The binder in this exercise covers a patch of helices and neighbouring loops on ribosomal RNA large subunit methyltransferase H, from Bacteria candidate phyla. The surface mixes aromatic, aliphatic and charged side chains.

Target sequence: MSIITIKAVGKLTEDWQKQAIFKYEKFLRPHFSLNTIELPDGHKGTAKPDISKTKSVEADALLKGILQDTLVVALNASGKQYDSHAFASQLTEWSNRSRNIVFLIGGSWGLDEKIFSRANAVLSLGKLTLPHALARIVLLEQLYRAETIIRGGTYHK

The starting design, a 63-residue minibinder, has no reliably predicted binding position: MTEEEELRLNARRVARIIRILEDNGGSKAGIEAAERYMAENDSSEFFRRLLEEVRRTIERRQS

Co-folded model of the target and the binder:
């Protein structure tokens, strides 16, 4: 299985978020090479943020250091939704195409167009735009469920 | 309850809350329905904060 990196704009500010994410990462690490990179909000410290500039700054940070051959998956409500078996199959296909898979989670204003121009795929976790911490939790849960399907486990009920 | 069992329970609750909100288009009625679901499950501060965070995100994106 490929190296999976989650790059997310925003910090975990609440203990419940940290605890949930810590538990999923603990269960995933024996099965996935998983890295998480948190990036600051692009408008932090600004009294009246320019939304377009904020999104652009955040996109530059999200894309920084991503190699040309990395498979980039952008998280956005407009993307493709998968049931659990379809996602497990898709994750396997992505792993066959690249050693490195990066999931990108935008900040409060969503992802800039340059993210979609780079992305190899756009993934939707549902019809509603989720807060970044919840998006991370849901993504991790979907990854864990996909892993259990791939290895024939029973978690996915 | 084991750590893994607790994780499964919390994941099911999160998924159900998201489904309730999606079925109601993120409306006030949907938030109230999610609150009722959580009241039946002896909800904690965890789920109150989760709903507040979702509400804020929906309002920001829709305004």
């Amino acid at each position: 299985m490929s190296i999976i990196t989650i790059k997310a704009v925003g910090k975990l500010t609440e203990d419940w978020q940290k605890q949930a994410i810590f538990k999923y990462e603990k269960f995933l690490r024996p099965h996935f090479s998983l890295n998480t990179i948190e990036l600051p909000d692009g408008h932090k410290g600004t009294a009246k943020p320019d939304i377009s500039k904020t999104k652009s700054v955040e996109a530059d940070a999200l894309l920084k250091g991503i190699l040309q051959d990395t498979l980039v998956v952008a998280l956005n409500a407009s993307g493709k939704q998968y049931d659990s078996h379809a996602f497990a199959s898709q994750l396997t296909e992505w792993s066959n195409r690249s050693r490195n898979i990066v999931f990108l989670i935008g900040g409060s204003w969503g992802l800039d167009e340059k993210i979609f121009s780079r992305a190899n795929a756009v993934l939707s976790l549902g019809k509603l735009t989720l807060p970044h911490a919840l998006a991370r939790i849901v993504l991790l849960e979907q990854l864990y469920r996909a892993e259990t399907i791939i290895r024939g486990g029973t978690y996915h009920k | 309850m084991t750590e893994e069992e607790e994780l499964r329970l919390n994941a099911r609750r999160v998924a159900r809350i998201i489904r309730i909100l999606e079925d109601n288009g993120g409306s006030k009625a949907g938030i109230e329905a999610a609150e009722r679901y959580m009241a039946e499950n002896d909800s904690s501060e965890f789920f109150r904060r989760l709903l507040e965070e979702v509400r804020r995100t929906i309002e920001r994106r829709q305004s």

All structures and outcomes here come from computer prediction, with nothing measured in an experiment. Each round mutates the baseline, the best binder so far.

Problem 1. What follows from R to F at position 8, in helix 1, with R to H at position 49, in helix 3?

Solution. Predicted affinity decreases, so both mutations are dropped. Neither design docks convincingly, leaving no contacts to explain the difference.

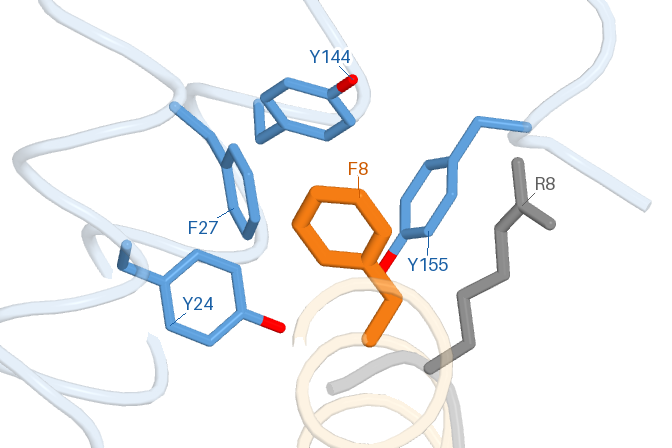
R to F at position 8 near target Y24, F27, Y144 and Y155, with the old side chain gray, the new one orange and target residues blue. The close-ups each come from a single predicted structure, whose polar contacts are dashed; the text follows the consensus of the predictions, so the two can differ.

Problem 2. What does R to K at position 49 do alone?

Solution. It is expected to enhance affinity greatly and becomes the baseline. The binder now has a credible placement, with its K49 against target W16. Lysine's flexible carbon chain may suit the indole ring, though this contact hardly explains so large a gain.

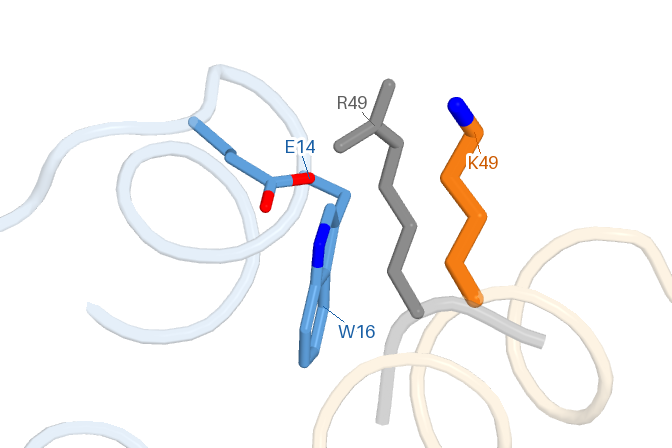
R to K at position 49, beside target E14 and W16.

Problem 3. How does R to E at position 12, in helix 1, fare with L to K at position 50, in helix 3?

Solution. Predicted affinity falls sharply, the placement becomes uncertain, and the pair is discarded. Binder R12 only grazed target K157, whereas L50 lay against target W16 and L134. Putting charge into that hydrophobic contact is the likelier cause, although the mutations are not separated.

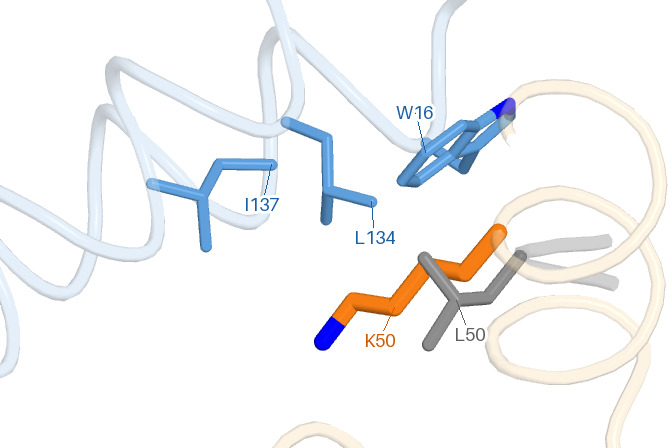
L to K at position 50, with target W16, L134 and I137.

Problem 4. What happens with R to E at position 56, in helix 3?

Solution. This is expected to reduce affinity greatly, so arginine stays. It formed a salt bridge with target E14, while glutamate finds no stable partner and may be repelled. Binder R61 also loses a hydrogen bond to the backbone of target T129.

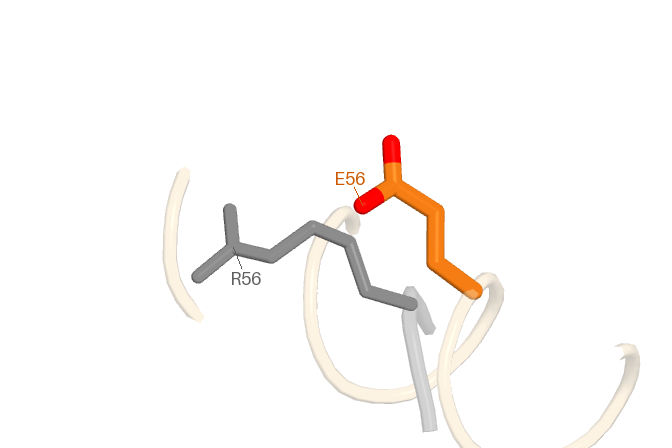
R to E at position 56, with the old binder overlaid on the new pose and no target residue near enough to draw.

Problem 5. What about L to Y at position 7 with R to Y at position 8, both in helix 1?

Solution. Predicted affinity drops steeply, and neither is kept. Binder L7 nestled among target K23, Y24, F27 and Y144, while R8 touched target Y155 and hydrogen-bonded to its backbone. The variant has no dependable placement, and either tyrosine could be responsible.

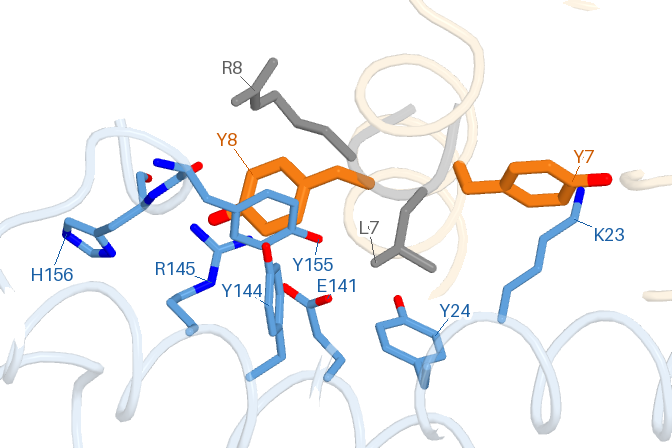
L to Y at position 7 and R to Y at position 8, overlaid on the earlier pose near target K23, Y24, Y144 and Y155.

Problem 6. What does L to F at position 7 do?

Solution. Predicted affinity increases, and the mutation carries forward. Phenylalanine meets the same target residues as leucine, probably filling their aromatic pocket more fully. Binder E3 takes over from E6 in pairing with target K23, and binder R8 shifts its hydrogen bond from target Y155 to Y144.

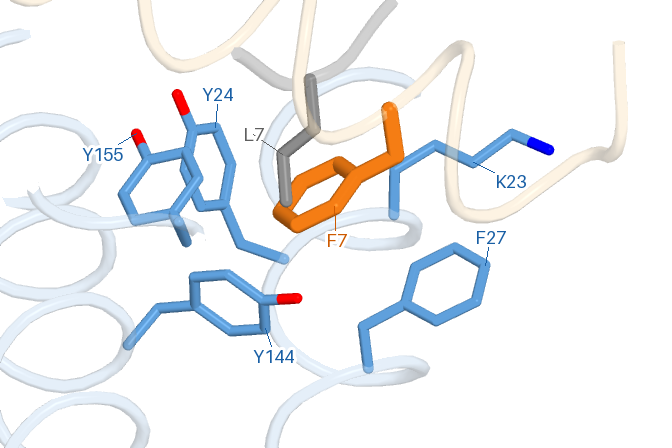
L to F at position 7, among target K23, Y24, F27 and Y144.

Problem 7. How does E to D at position 22, in helix 1, fare with V to L at position 54, in helix 3?

Solution. The pair is expected to enhance affinity and joins the baseline. Binder E22 lay along target G126 to L128, hydrogen-bonding to the backbone. The shorter D22 keeps the backbone bond to target K127, adds a salt bridge with it, and hydrogen-bonds to target Q81. Binder L54 rests on target L134, which valine scarcely reached, and binder T57 and I58 settle against target L128. Either mutation may contribute.

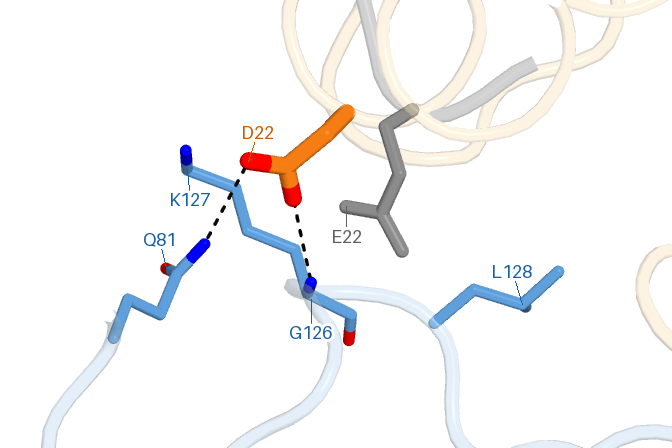
E to D at position 22, with target Q81, G126, K127 and L128.

Problem 8. What comes of E to D at position 4, in helix 1?

Solution. A large decrease in predicted affinity rules it out. Both side chains touch target F27, but binder E3 loses its salt bridge with target K23, and binder R8 no longer lies against target Y144. Aspartate, shorter and less favorable in helices, may unsettle this end of the binder.

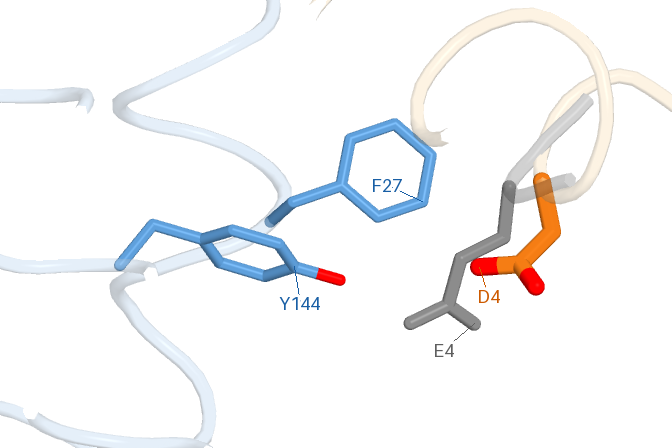
E to D at position 4, near target F27 and Y144.

Problem 9. What follows from F to Y at position 7 with R to M at position 61, in helix 3?

Solution. Together they are expected to reduce affinity markedly and are rejected. Methionine preserves arginine's contact with target L128. Tyrosine loses phenylalanine's contact with target Y144, and binder R12 lets go of target Y155. The added hydroxyl may fit poorly, consistent with round 5, but tyrosine is never tested alone.

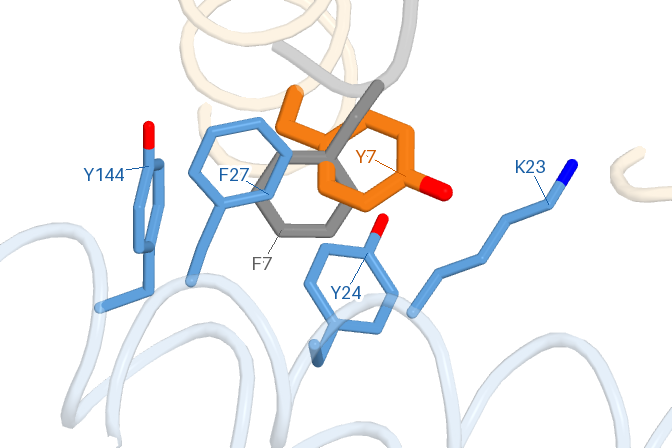
F to Y at position 7, among target K23, Y24, F27 and Y144.

Problem 10. What about R to E at position 8 with A to S at position 11, also in helix 1?

Solution. Predicted affinity rises, and both are retained. Binder R8 lay against target Y144 and Y155, whereas E8 hydrogen-bonds to Y144 and forms a salt bridge with target R145. Binder A11 touched target Y24 and Y155, whereas S11 touches Y24 and Y144 and hydrogen-bonds to target E141 and R145. Better polar matching plausibly explains the shared gain.

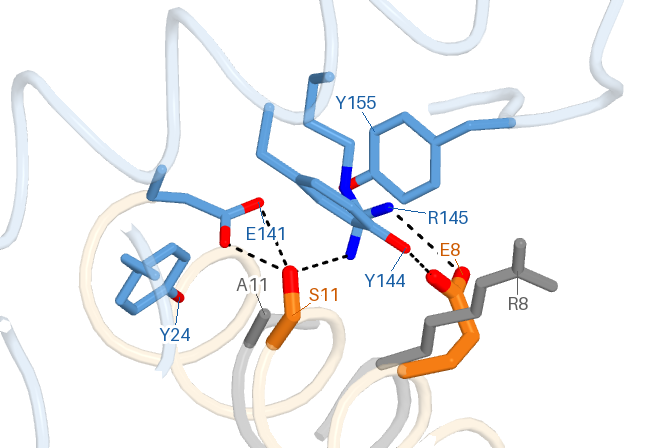
R to E at position 8 and A to S at position 11, with target Y24, E141, Y144 and R145.

Problem 11. What does D to T at position 22 do?

Solution. It is expected to reduce affinity, so aspartate remains. Threonine merely brushes target L128, giving up the bonds to target Q81 and K127, which suggests that this site prefers a carboxylate. The salt bridge from binder E8 to target R145 also disappears.

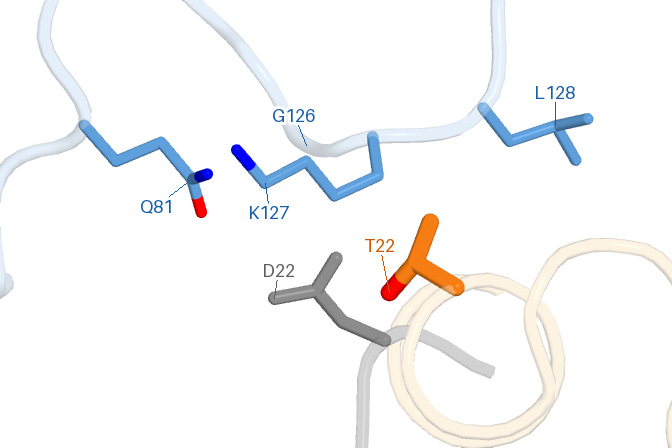
D to T at position 22, with target Q81, K127 and L128.

Problem 12. How does T to V at position 57, in helix 3, fare?

Solution. Predicted affinity is about the same, and the baseline stands. These similarly shaped side chains both contact target L128 and P131, so the hydroxyl seems dispensable.

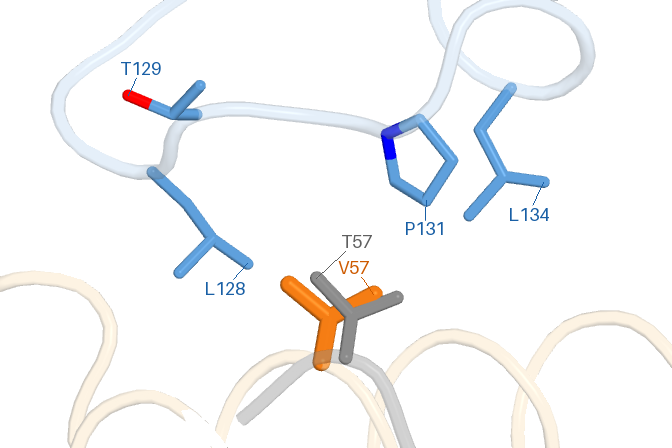
T to V at position 57, near target L128, P131 and L134.

Problem 13. What comes of R to K at position 48, in helix 3?

Solution. Predicted affinity holds roughly steady, and the mutation is not adopted. The charge is conserved, and neither residue consistently touches the target.

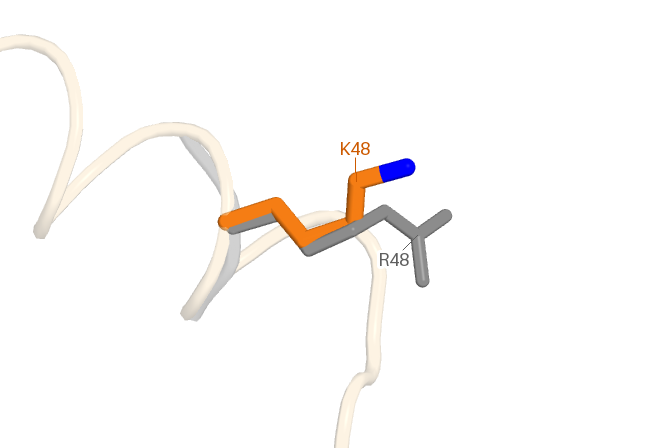
R to K at position 48, with no target residue near enough to draw.

Problem 14. What about E to S at position 53, in helix 3?

Solution. Little change in affinity is expected, so glutamate stays. Serine keeps the contacts with target W16 and L134 and removes a negative charge near target E14. That repulsion apparently costs little.

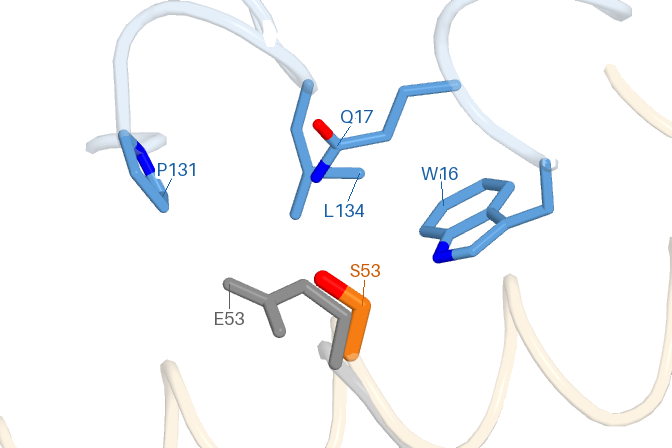
E to S at position 53, near target W16, Q17 and L134.

Problem 15. What follows from F to L at position 7 with Y to W at position 37, in helix 2?

Solution. Predicted affinity decreases greatly, and both are dropped. Neither residue at binder position 37 steadily contacts the target. Leucine still reaches target Y24, F27 and Y144 but loses K23, as does binder E3, pointing toward position 7 as the cause.

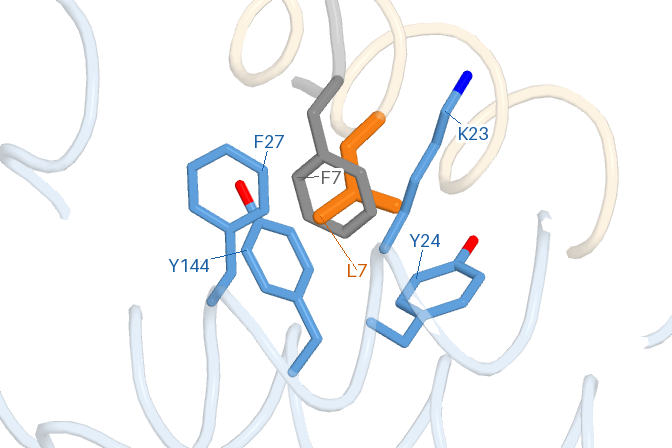
F to L at position 7, with target K23, Y24, F27 and Y144.

Problem 16. What if F to L at position 7 comes with G to D at position 25, in a loop?

Solution. This pair is expected to reduce affinity greatly and is set aside. Binder D25 forms a salt bridge with target K127, which glycine only skimmed, but binder L7 and E3 again miss target K23. Together with rounds 6 and 15, this suggests that leucine underfills the pocket.

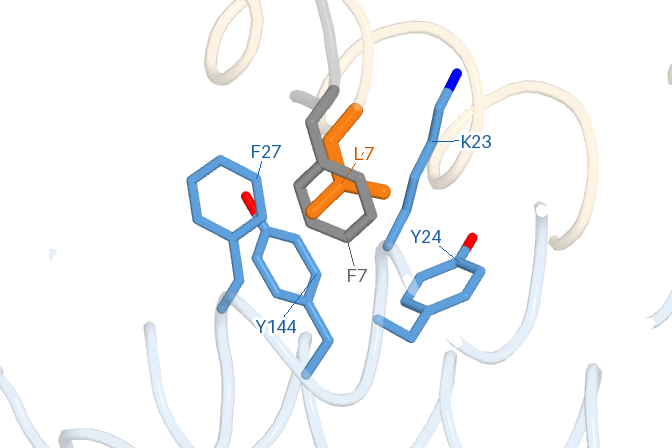
F to L at position 7, surrounded by target K23, Y24, F27 and Y144.

Problem 17. What does L to F at position 50 do?

Solution. Predicted affinity barely moves, so leucine is kept. Phenylalanine retains the contact with target W16 and adds target L134, suggesting room for either hydrophobic side chain.

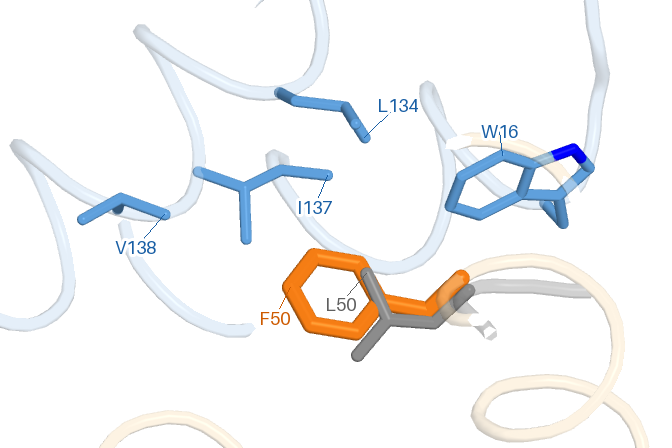
L to F at position 50, with target W16, L134, I137 and V138.

The best design is the baseline from round 10, with a confidently modelled interface and far higher predicted affinity than the start: MTEEEEFELNSRRVARIIRILDDNGGSKAGIEAAERYMAENDSSEFFRKLLEELRRTIERRQS

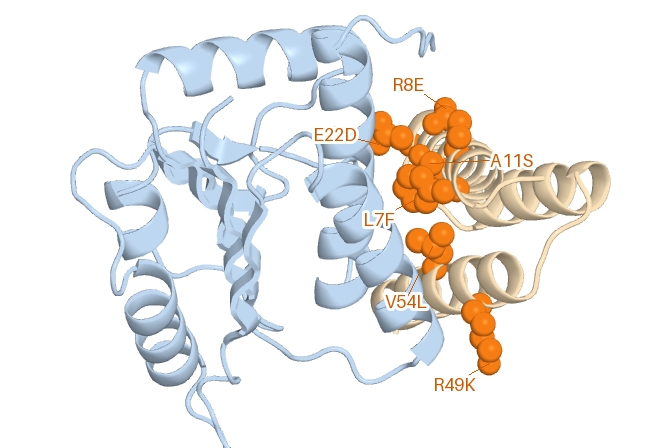
The final complex, with the target pale blue, the binder pale orange and side chains differing from the start as orange spheres.

On binder helix 1, the predictions favor phenylalanine at position 7, among target K23, Y24, F27 and Y144, and glutamate at 4, against target F27. Binder E3 pairs with target K23 and K26. Glutamate at 8 with small, polar serine at 11 suits target E141, Y144 and R145, while aspartate at 22 suits target Q81 and K127.

On helix 3, they favor lysine at 49 and leucine or phenylalanine at 50, against target W16. Binder L54, I58 and threonine or valine at 57 cover target L128, P131 and L134. Positions 48 and 53 tolerate the substitutions tried.

The predictions argue against aspartate at 4, leucine at 7, threonine at 22 and glutamate at 56, even though binder R56 makes no steady contact in the final model. Tyrosine at 7 and lysine at 50 also look unfavorable, although each is tested only alongside another mutation.